Student: Which surface of the bacterial phosphohistidine phosphatase SixA does this nanobody cover?

Target: MKIYLMQHALAYSAEEDQERALNPEGIEQAKASARGIKKLGLSFDLVMTSPKRRAQQTAALIAEAVRYPYSDILTTEALLPNQSPEEVLEILQKESTDSHILVVSHLPYLENLARELMQGGDIHFENSGLTCFDMSGPRTAILEFHLKATQLAI

Starting binder: QVQLVESGGGLVQPGGSLRLSCAASGFLFDNLKLNWVRQPPGKGLEWVSGIIPQLTIITYADSVEGRFTIIRDNDKKMVYLQMTSLKTEDTAVYYCAREAYGREPYGGDSFEVEGQGTQVTVSS

Co-folded model of the target and the binder:
């Protein structure tokens, strides 16, 4: 089982847009990351996102590039910024051991999830980057790669 | 019931322009993912463009990006495909399609094609 972590792409501030949608740079950033994911030959058995507009937009742009059906995207409050990783870890235990799973979320959630999987340490996430963990146990994983959006875009 | 009706196809010269229309009836217009797909002569369906209105997301296939534009008219419940700089490779039957889900046993892409489509022929 592999879990792929992505922080949502660049979004407006709350002062610029109450819904905090992706800004124009964020749209292009997510499209570039999507092209990079396609070039790597990646595909997903499950795409999960938080209900925040910026995360849903990011997930939809990635899903389109890899032909993941929009209606199959799982939206869950368990991926909100201040949520515990426990609920998502339980969801992952129900998936096939051969599954590839994309998680689109926020900070600090992704930092906390990565720390749980690595049993310590810290990863610095950037918008629209991709971090892959190879699951080694129910709650543990080995970091396979950590790519910034600019590295995905080539 | 939801019905998707395509129109606006025709014969054009290379470099020409054409606007296809998709009329949606029965009501899921505001919540629907809509796609343009095409079937070139003797080939399978290929995705051209998609719109997710509720997320304000519009996407294009690489082969048409910069030449084709999706336009939404909420008052008329219409989605258009504005095609410019047309090439002979754009010759196909064009369909307005909803996202197909769970229809293919092997997890491949599938589109629910409901209309008869509209023929676009790009020829000298």
């Amino acid at each position: 089982m592999k879990i792929y972590l992505m922080q949502h792409a660049l979004a407006y501030s709350a002062e610029e847009d109450q819904e905090r949608a992706l800004n124009p740079e964020g749209i292009e950033q997510a499209k570039a990351s999507a092209r990079g994911i396609k070039k790597l030959g990646l595909s997903f058995d499950l795409v999960m996102t938080s209900p925040k507009r910026r995360a849903q937009q990011t997930a939809a742009l990635i899903a389109e590039a890899v032909r993941y059906p929009y209606s199959d995207i799982l939206t869950t409050e368990a991926l909100l910024p201040n949520q515990s990783p426990e609920e998502v870890l339980e969801i992952l235990q129900k998936e096939s051991t051969d599954s590839h799973i994309l998680v689109v979320s926020h900070l600090p959630y992704l930092e906390n999830l990565a720390r749980e999987l690595m049993q310590g340490g810290d990863i610095h996430f950037e918008n629209s980057g991709l971090t892959c963990f190879d699951m080694s146990g129910p709650r543990t994983a080995i970091l396979e790669f950590h790519l910034k959006a600019t590295q995905l875009a080539i | 019931q939801v019905q998707l009706v395509e129109s606006g196809g025709g014969l054009v010269q290379p470099g020409g322009s054409l606007r296809l229309s998709c009329a949606a009836s029965g009501f899921l217009f505001d919540n629907l993912k809509l796609n343009w797909v095409r079937q070139p002569p003797g080939k399978g369906l290929e995705w051209v463009s998609g719109i997710i209105p509720q997320l304000t997301i519009i996407t294009y296939a690489d082969s048409v990006e910069g030449r084709f534009t999706i336009i939404r008219d909420n008052d008329k419940k219409m989605v258009y495909l504005q095609m410019t700089s047309l090439k002979t490779e754009d010759t196909a039957v064009y369909y307005c399609a909803r996202e197909a889900y769970g229809r293919e046993p092997y997890g491949g892409d599938s589109f629910e094609v409901e209309g008869q489509g509209t023929q676009v022929t790009v020829s000298s």

Tutor: A mostly helical patch, including target R53, Q57, L61, E64 and Y70, along with the loop from R67 to P69. Both chains are numbered sequentially, without antibody numbering. Every structure and binding outcome here is computed rather than measured. Each trial mutates the baseline, meaning the best binder so far.

Student: What does T59→K do? T59 rests against target E64.

Tutor: Predicted binding is much weaker, and no reliable bound arrangement emerges. Lysine beside glutamate sounds attractive, but the long side chain may not fit where threonine does.

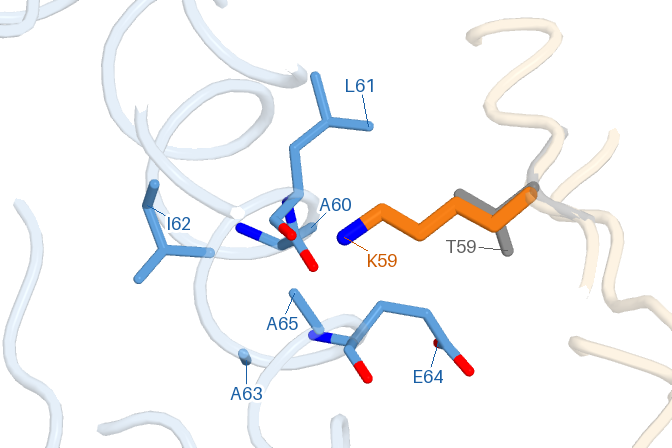
T59→K is laid onto the earlier pose near target L61 and E64, with the old side chain gray, the new one orange and target residues blue. These views use one predicted model apiece and draw its polar contacts as dashes; the text goes by what most predictions agree on, which may be fewer bonds.

Student: And L55→Y with D109→P? L55 contacts target Q56, Q57 and Y70, and its backbone hydrogen-bonds to R53 and Q57. Binder D109 forms a salt bridge with target R67.

Tutor: Predicted affinity falls sharply, and the binder's placement becomes uncertain. Either mutation could be responsible.

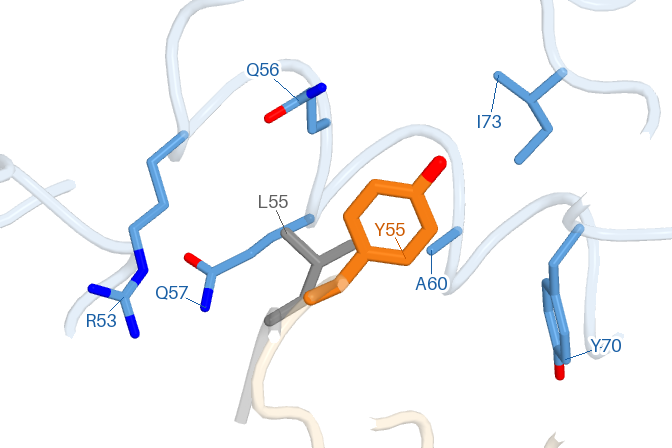
L55→Y is shown among target R53, Q56, Q57 and Y70.

Student: What about L55→Y alone, at that same patch?

Tutor: It is predicted to be very damaging, again with no dependable pose, so the proline isn't needed for the loss. Tyrosine's ring is probably too bulky for the space leucine fills.

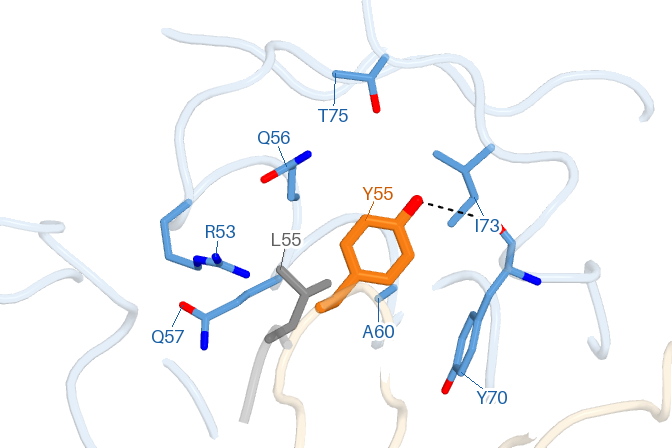
L55→Y appears with target Q56, Q57, Y70 and I73.

Student: How does Q54→K fare? Q54's backbone hydrogen-bonds to target R53.

Tutor: The modelled interaction gets much stronger, and this becomes the baseline. K54 makes the same backbone bond, so the contacts don't explain the gain.

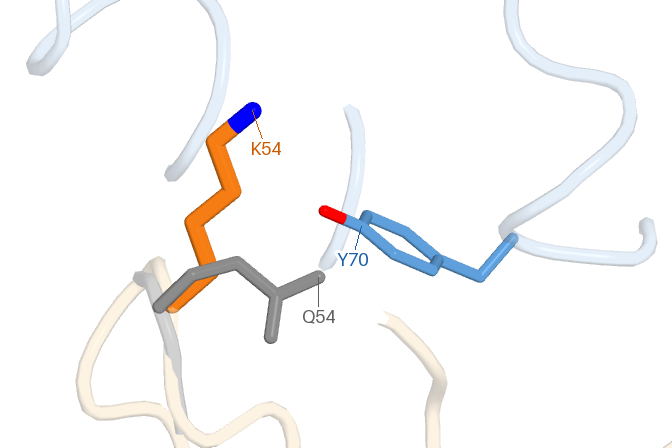
Q54→K is drawn beside target Y70.

Student: Suppose L55→Y comes with R103→G. L55 lies against target Q56, Q57 and Y70, and R103 against target Y68.

Tutor: The pair underperforms badly in silico, with no convincing complex. The tyrosine could account for that, given its earlier effect, so the glycine's share is unclear.

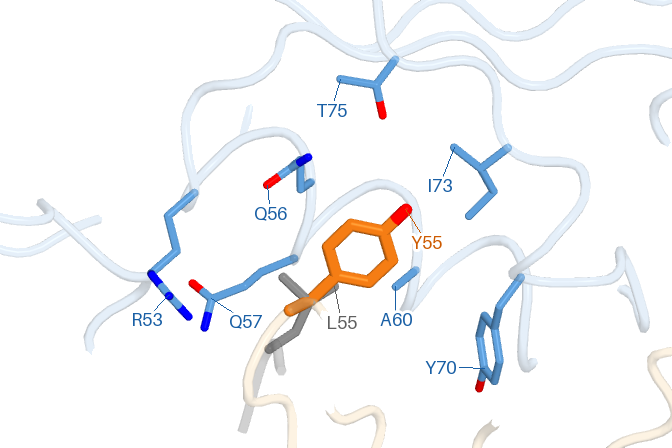
L55→Y is seen near target R53, Q57, A60 and Y70.

Student: What about Y106→R? Y106 has no consistent contact with the target.

Tutor: It is predicted to be tolerated, with about the same result, and the baseline stays. R106 reaches target S43, and binder D109 gains contact with target R67. Extra contacts need not bring an advantage.

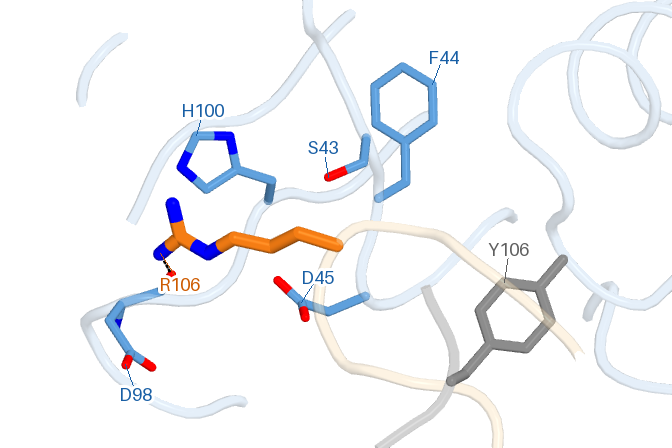
Y106→R is shown near target S43 and D45, with the old binder laid onto the new pose.

Student: And L55→G, where leucine meets target Q56, Q57 and Y70?

Tutor: Predicted binding is far weaker, and the binder cannot be placed reliably. Glycine removes the packing side chain and may loosen the backbone. Taken with tyrosine, that suggests a site suited to leucine's size and shape.

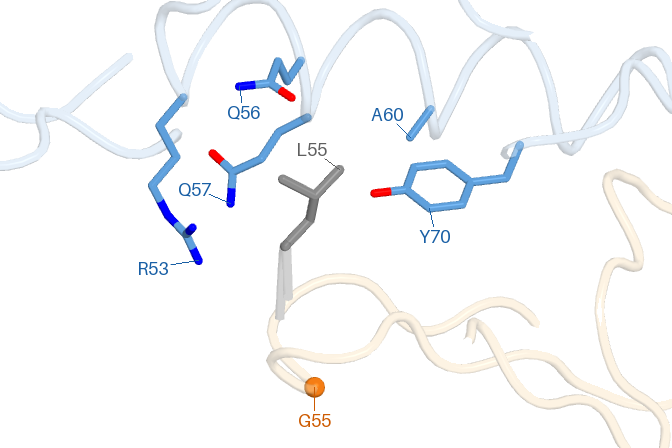
L55→G is overlaid on the earlier pose beside target Q56, Q57 and Y70.

Student: What does R103→G do alone, given the arginine's contact with target Y68?

Tutor: Predicted affinity falls. G103 only grazes target P69 and D72, although binder Y106 now meets target S43. Lost packing on Y68 or a floppier loop could explain it.

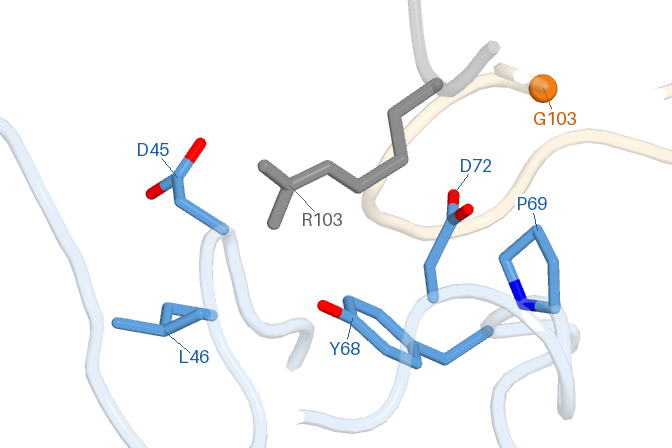
R103→G appears with target Y68, P69 and D72.

Student: How about E99→N? E99 touches target P69 and hydrogen-bonds to the backbone of target Y70, while sitting near the like charge of target E64.

Tutor: The modelled interaction gets much weaker, leaving no trustworthy pose. Asparagine removes the repulsion, but it may be too short to keep the hydrogen bond, which seems to matter more.

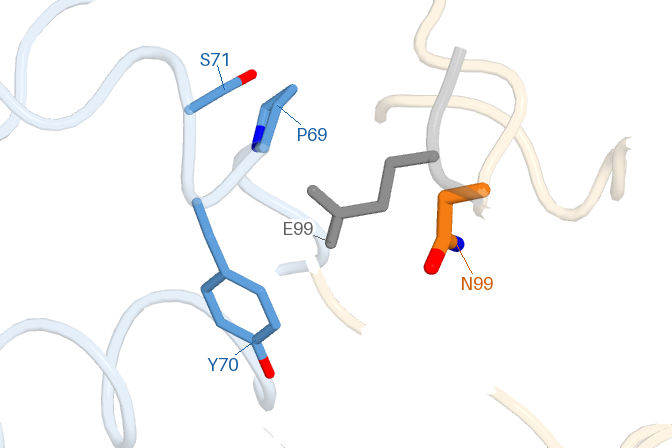
E99→N is drawn with target P69, Y70 and S71.

Student: And L32→P? L32 makes no lasting contact with the target.

Tutor: Predicted binding is stronger, so P32 joins K54 in the baseline. The proline lies against target Y70. Its ring may both add packing and hold the binder's loop in a suitable shape.

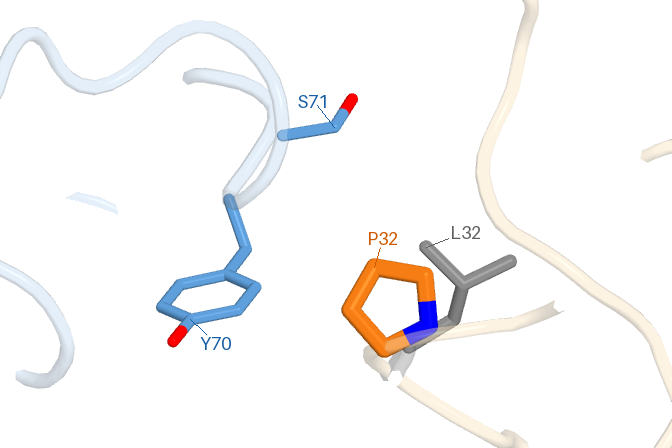
L32→P is shown beside target Y70 and S71.

Student: What happens with A100→K and P105→R together? Neither original residue steadily touches the target.

Tutor: The pair outperforms the baseline in silico, and both are carried forward. K100 just brushes target P69, while R105 rests on P69 and forms a salt bridge with target D72. Binder Y101 gains contact with target S71, but binder E99 loses its packing on target Y70, and binder R103 leaves target Y68 and P69. The salt bridge is a plausible contributor, though this trial cannot divide the credit.

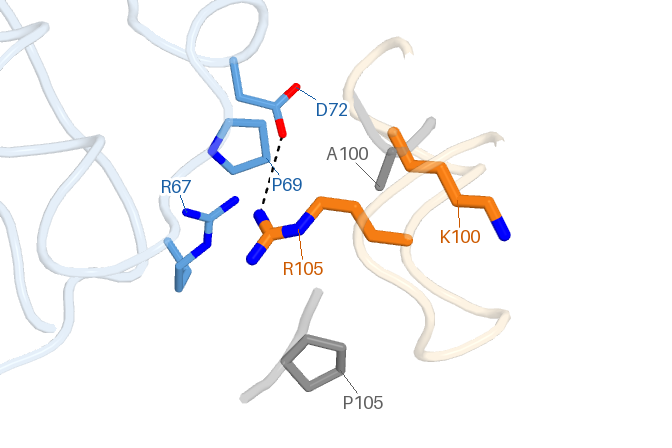
P105→R and A100→K appear near target R67, P69 and D72, with the old binder laid onto the new pose.

Student: What of T59→K with Y101→N? T59 touches target E64, and Y101 lies against target P69 and S71.

Tutor: Predicted affinity falls steeply, and the docking is uncertain. T59→K has a similar effect alone, so this says little about Y101.

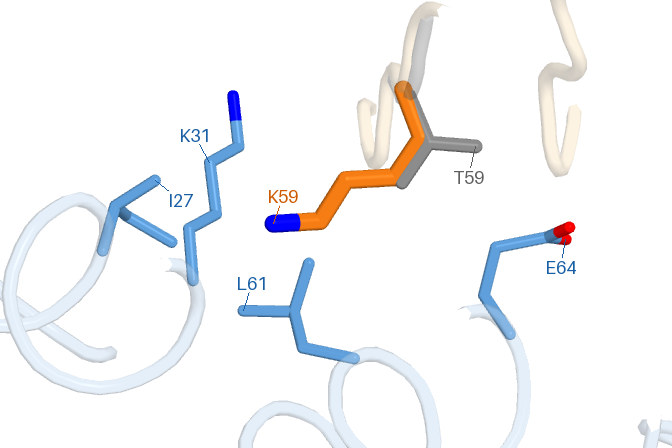
T59→K is superimposed on the earlier pose near target K31, L61 and E64.

Student: And K33→E with K54→N? K33 makes a salt bridge with target E64 and leans on target Y70, while K54's backbone bonds to target R53.

Tutor: Together they are predicted to be highly damaging, with no well-defined complex. Glutamate probably turns the attraction to E64 into repulsion, but losing K54 may also cost something.

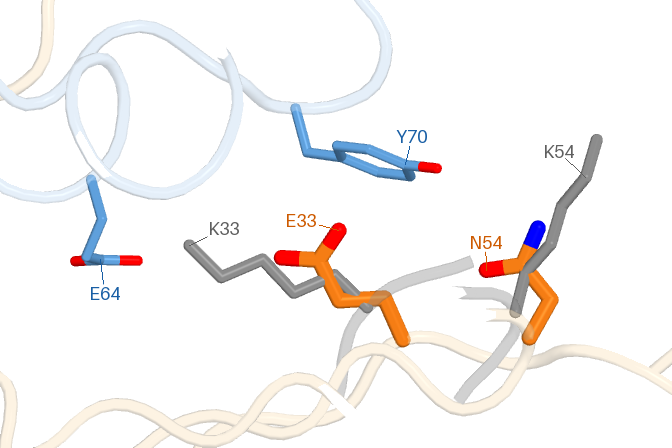
K33→E and K54→N are laid onto the earlier pose with target E64 and Y70.

Student: How does I57→N do? I57 sits against target Q57 and L61.

Tutor: Predicted binding is much weaker, and no reliable pose remains. Polar asparagine is likely a poor partner for the hydrophobic side chain of L61.

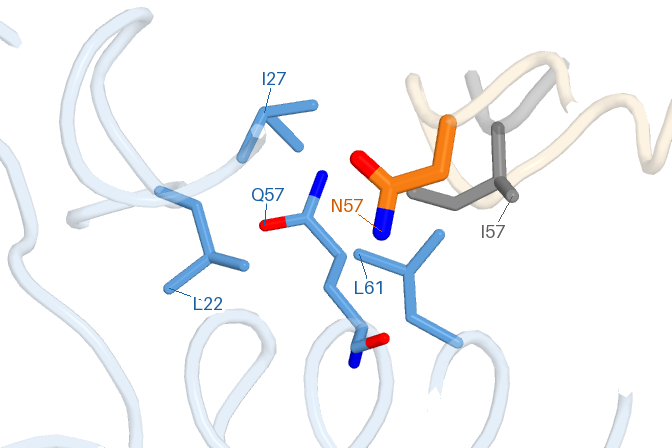
I57→N is overlaid on the earlier pose near target I27, Q57 and L61.

Student: And I57→M, facing the same two target residues?

Tutor: Predicted affinity is essentially unchanged, so the baseline keeps isoleucine. M57 holds both contacts and adds target A60, while binder E65 gains a salt bridge with target K31. Compared with asparagine, this suggests that hydrophobic character matters more here than exact shape.

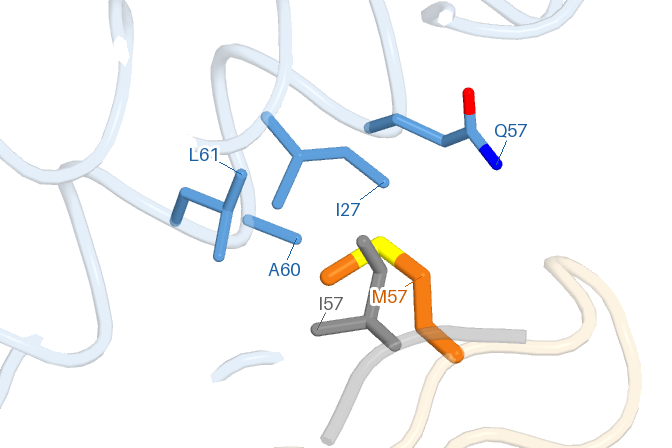
I57→M is shown among target Q57, A60 and L61.

Student: What about K33→N, at the lysine that pairs with target E64 and touches target Y70?

Tutor: The modelled interaction gets far weaker, and the binder's position is unresolved. Asparagine brings no repelling charge, so simply losing lysine's charge and reach appears to be enough.

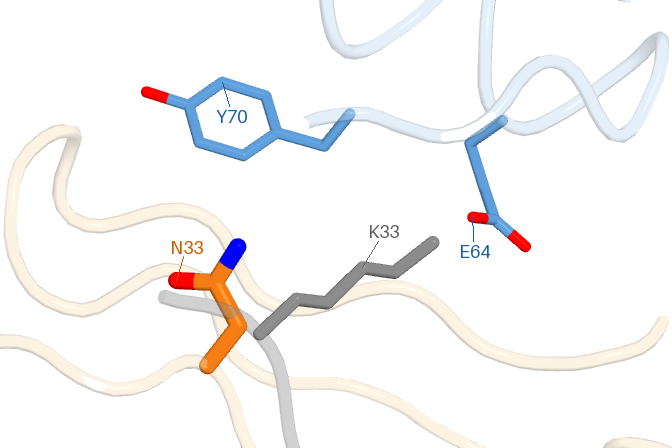
K33→N is drawn with target E64 and Y70.

Student: How does F111→Q fare? F111 lies against target R67.

Tutor: It underperforms in silico. Q111 has no stable target contact, and binder P32 loses touch with target Y70. Binder E99 gains packing on Y70 and hydrogen bonds to target S71, and is no longer close to target E64. Those gains apparently don't compensate, perhaps because an aromatic ring suits arginine's flat, charged end better than glutamine does.

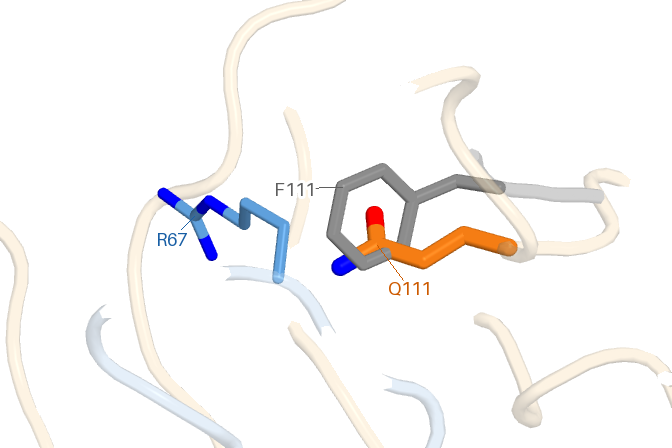
F111→Q appears beside target R67.

Student: And R105→L? R105 rests on target P69 and pairs with target D72.

Tutor: Predicted binding is weaker. L105 finds no steady partner, and binder Y101 loses target S71. Binder R103 returns to target Y68 and makes hydrogen bonds involving backbone atoms with target D45 and D72. Since K100 is unchanged, R105 seems to contribute in its own right, probably through its salt bridge and packing.

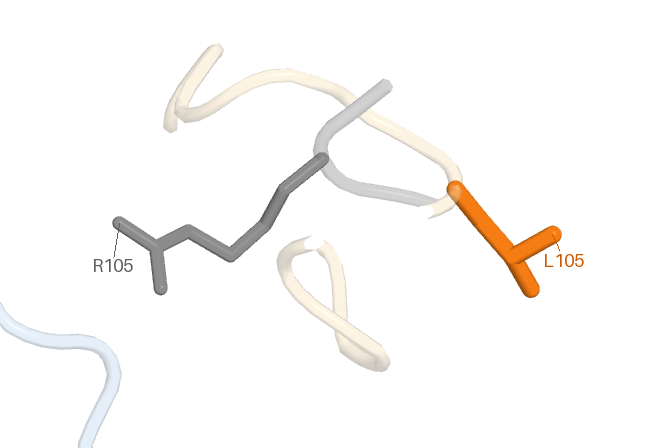
R105→L is shown with the old binder laid onto the new pose and no target residue near enough to draw.

Student: Which design is best overall?

Tutor: The one carrying L32→P, Q54→K, A100→K and P105→R. Its predicted binding is much stronger than the starting binder's, and its interface is modelled with confidence.

Final binder: QVQLVESGGGLVQPGGSLRLSCAASGFLFDNPKLNWVRQPPGKGLEWVSGIIPKLTIITYADSVEGRFTIIRDNDKKMVYLQMTSLKTEDTAVYYCAREKYGRERYGGDSFEVEGQGTQVTVSS

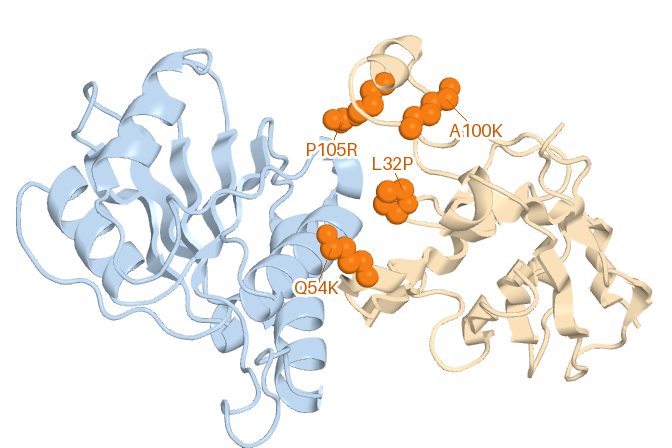
The whole final complex shows the target in pale blue and the binder in pale orange, with side chains that differ from the start as orange spheres.

Student: So what does this target want from a binder?

Tutor: Along the target helix from R53 to E64, the predictions favor a close fit: leucine at binder position 55, a hydrophobic isoleucine or methionine at 57, and compact threonine at 59. They also favor specific polar pairings, with binder K33 facing target E64, binder E99 reaching the backbone of target Y70, and binder R105 meeting target D72.

Around those, they prefer binder P32 against target Y70 and the aromatic binder F111 against target R67. Binder K54 is strongly favored over glutamine, for reasons the contacts leave open, and R103 is preferred to glycine, at least in the design where it touches target Y68.

They disfavor tyrosine or glycine at binder position 55, lysine at 59, and asparagine at 33, 57 or 99. Avoid choosing by nearby charge alone, because a side chain apparently also needs the length and shape to fit its site.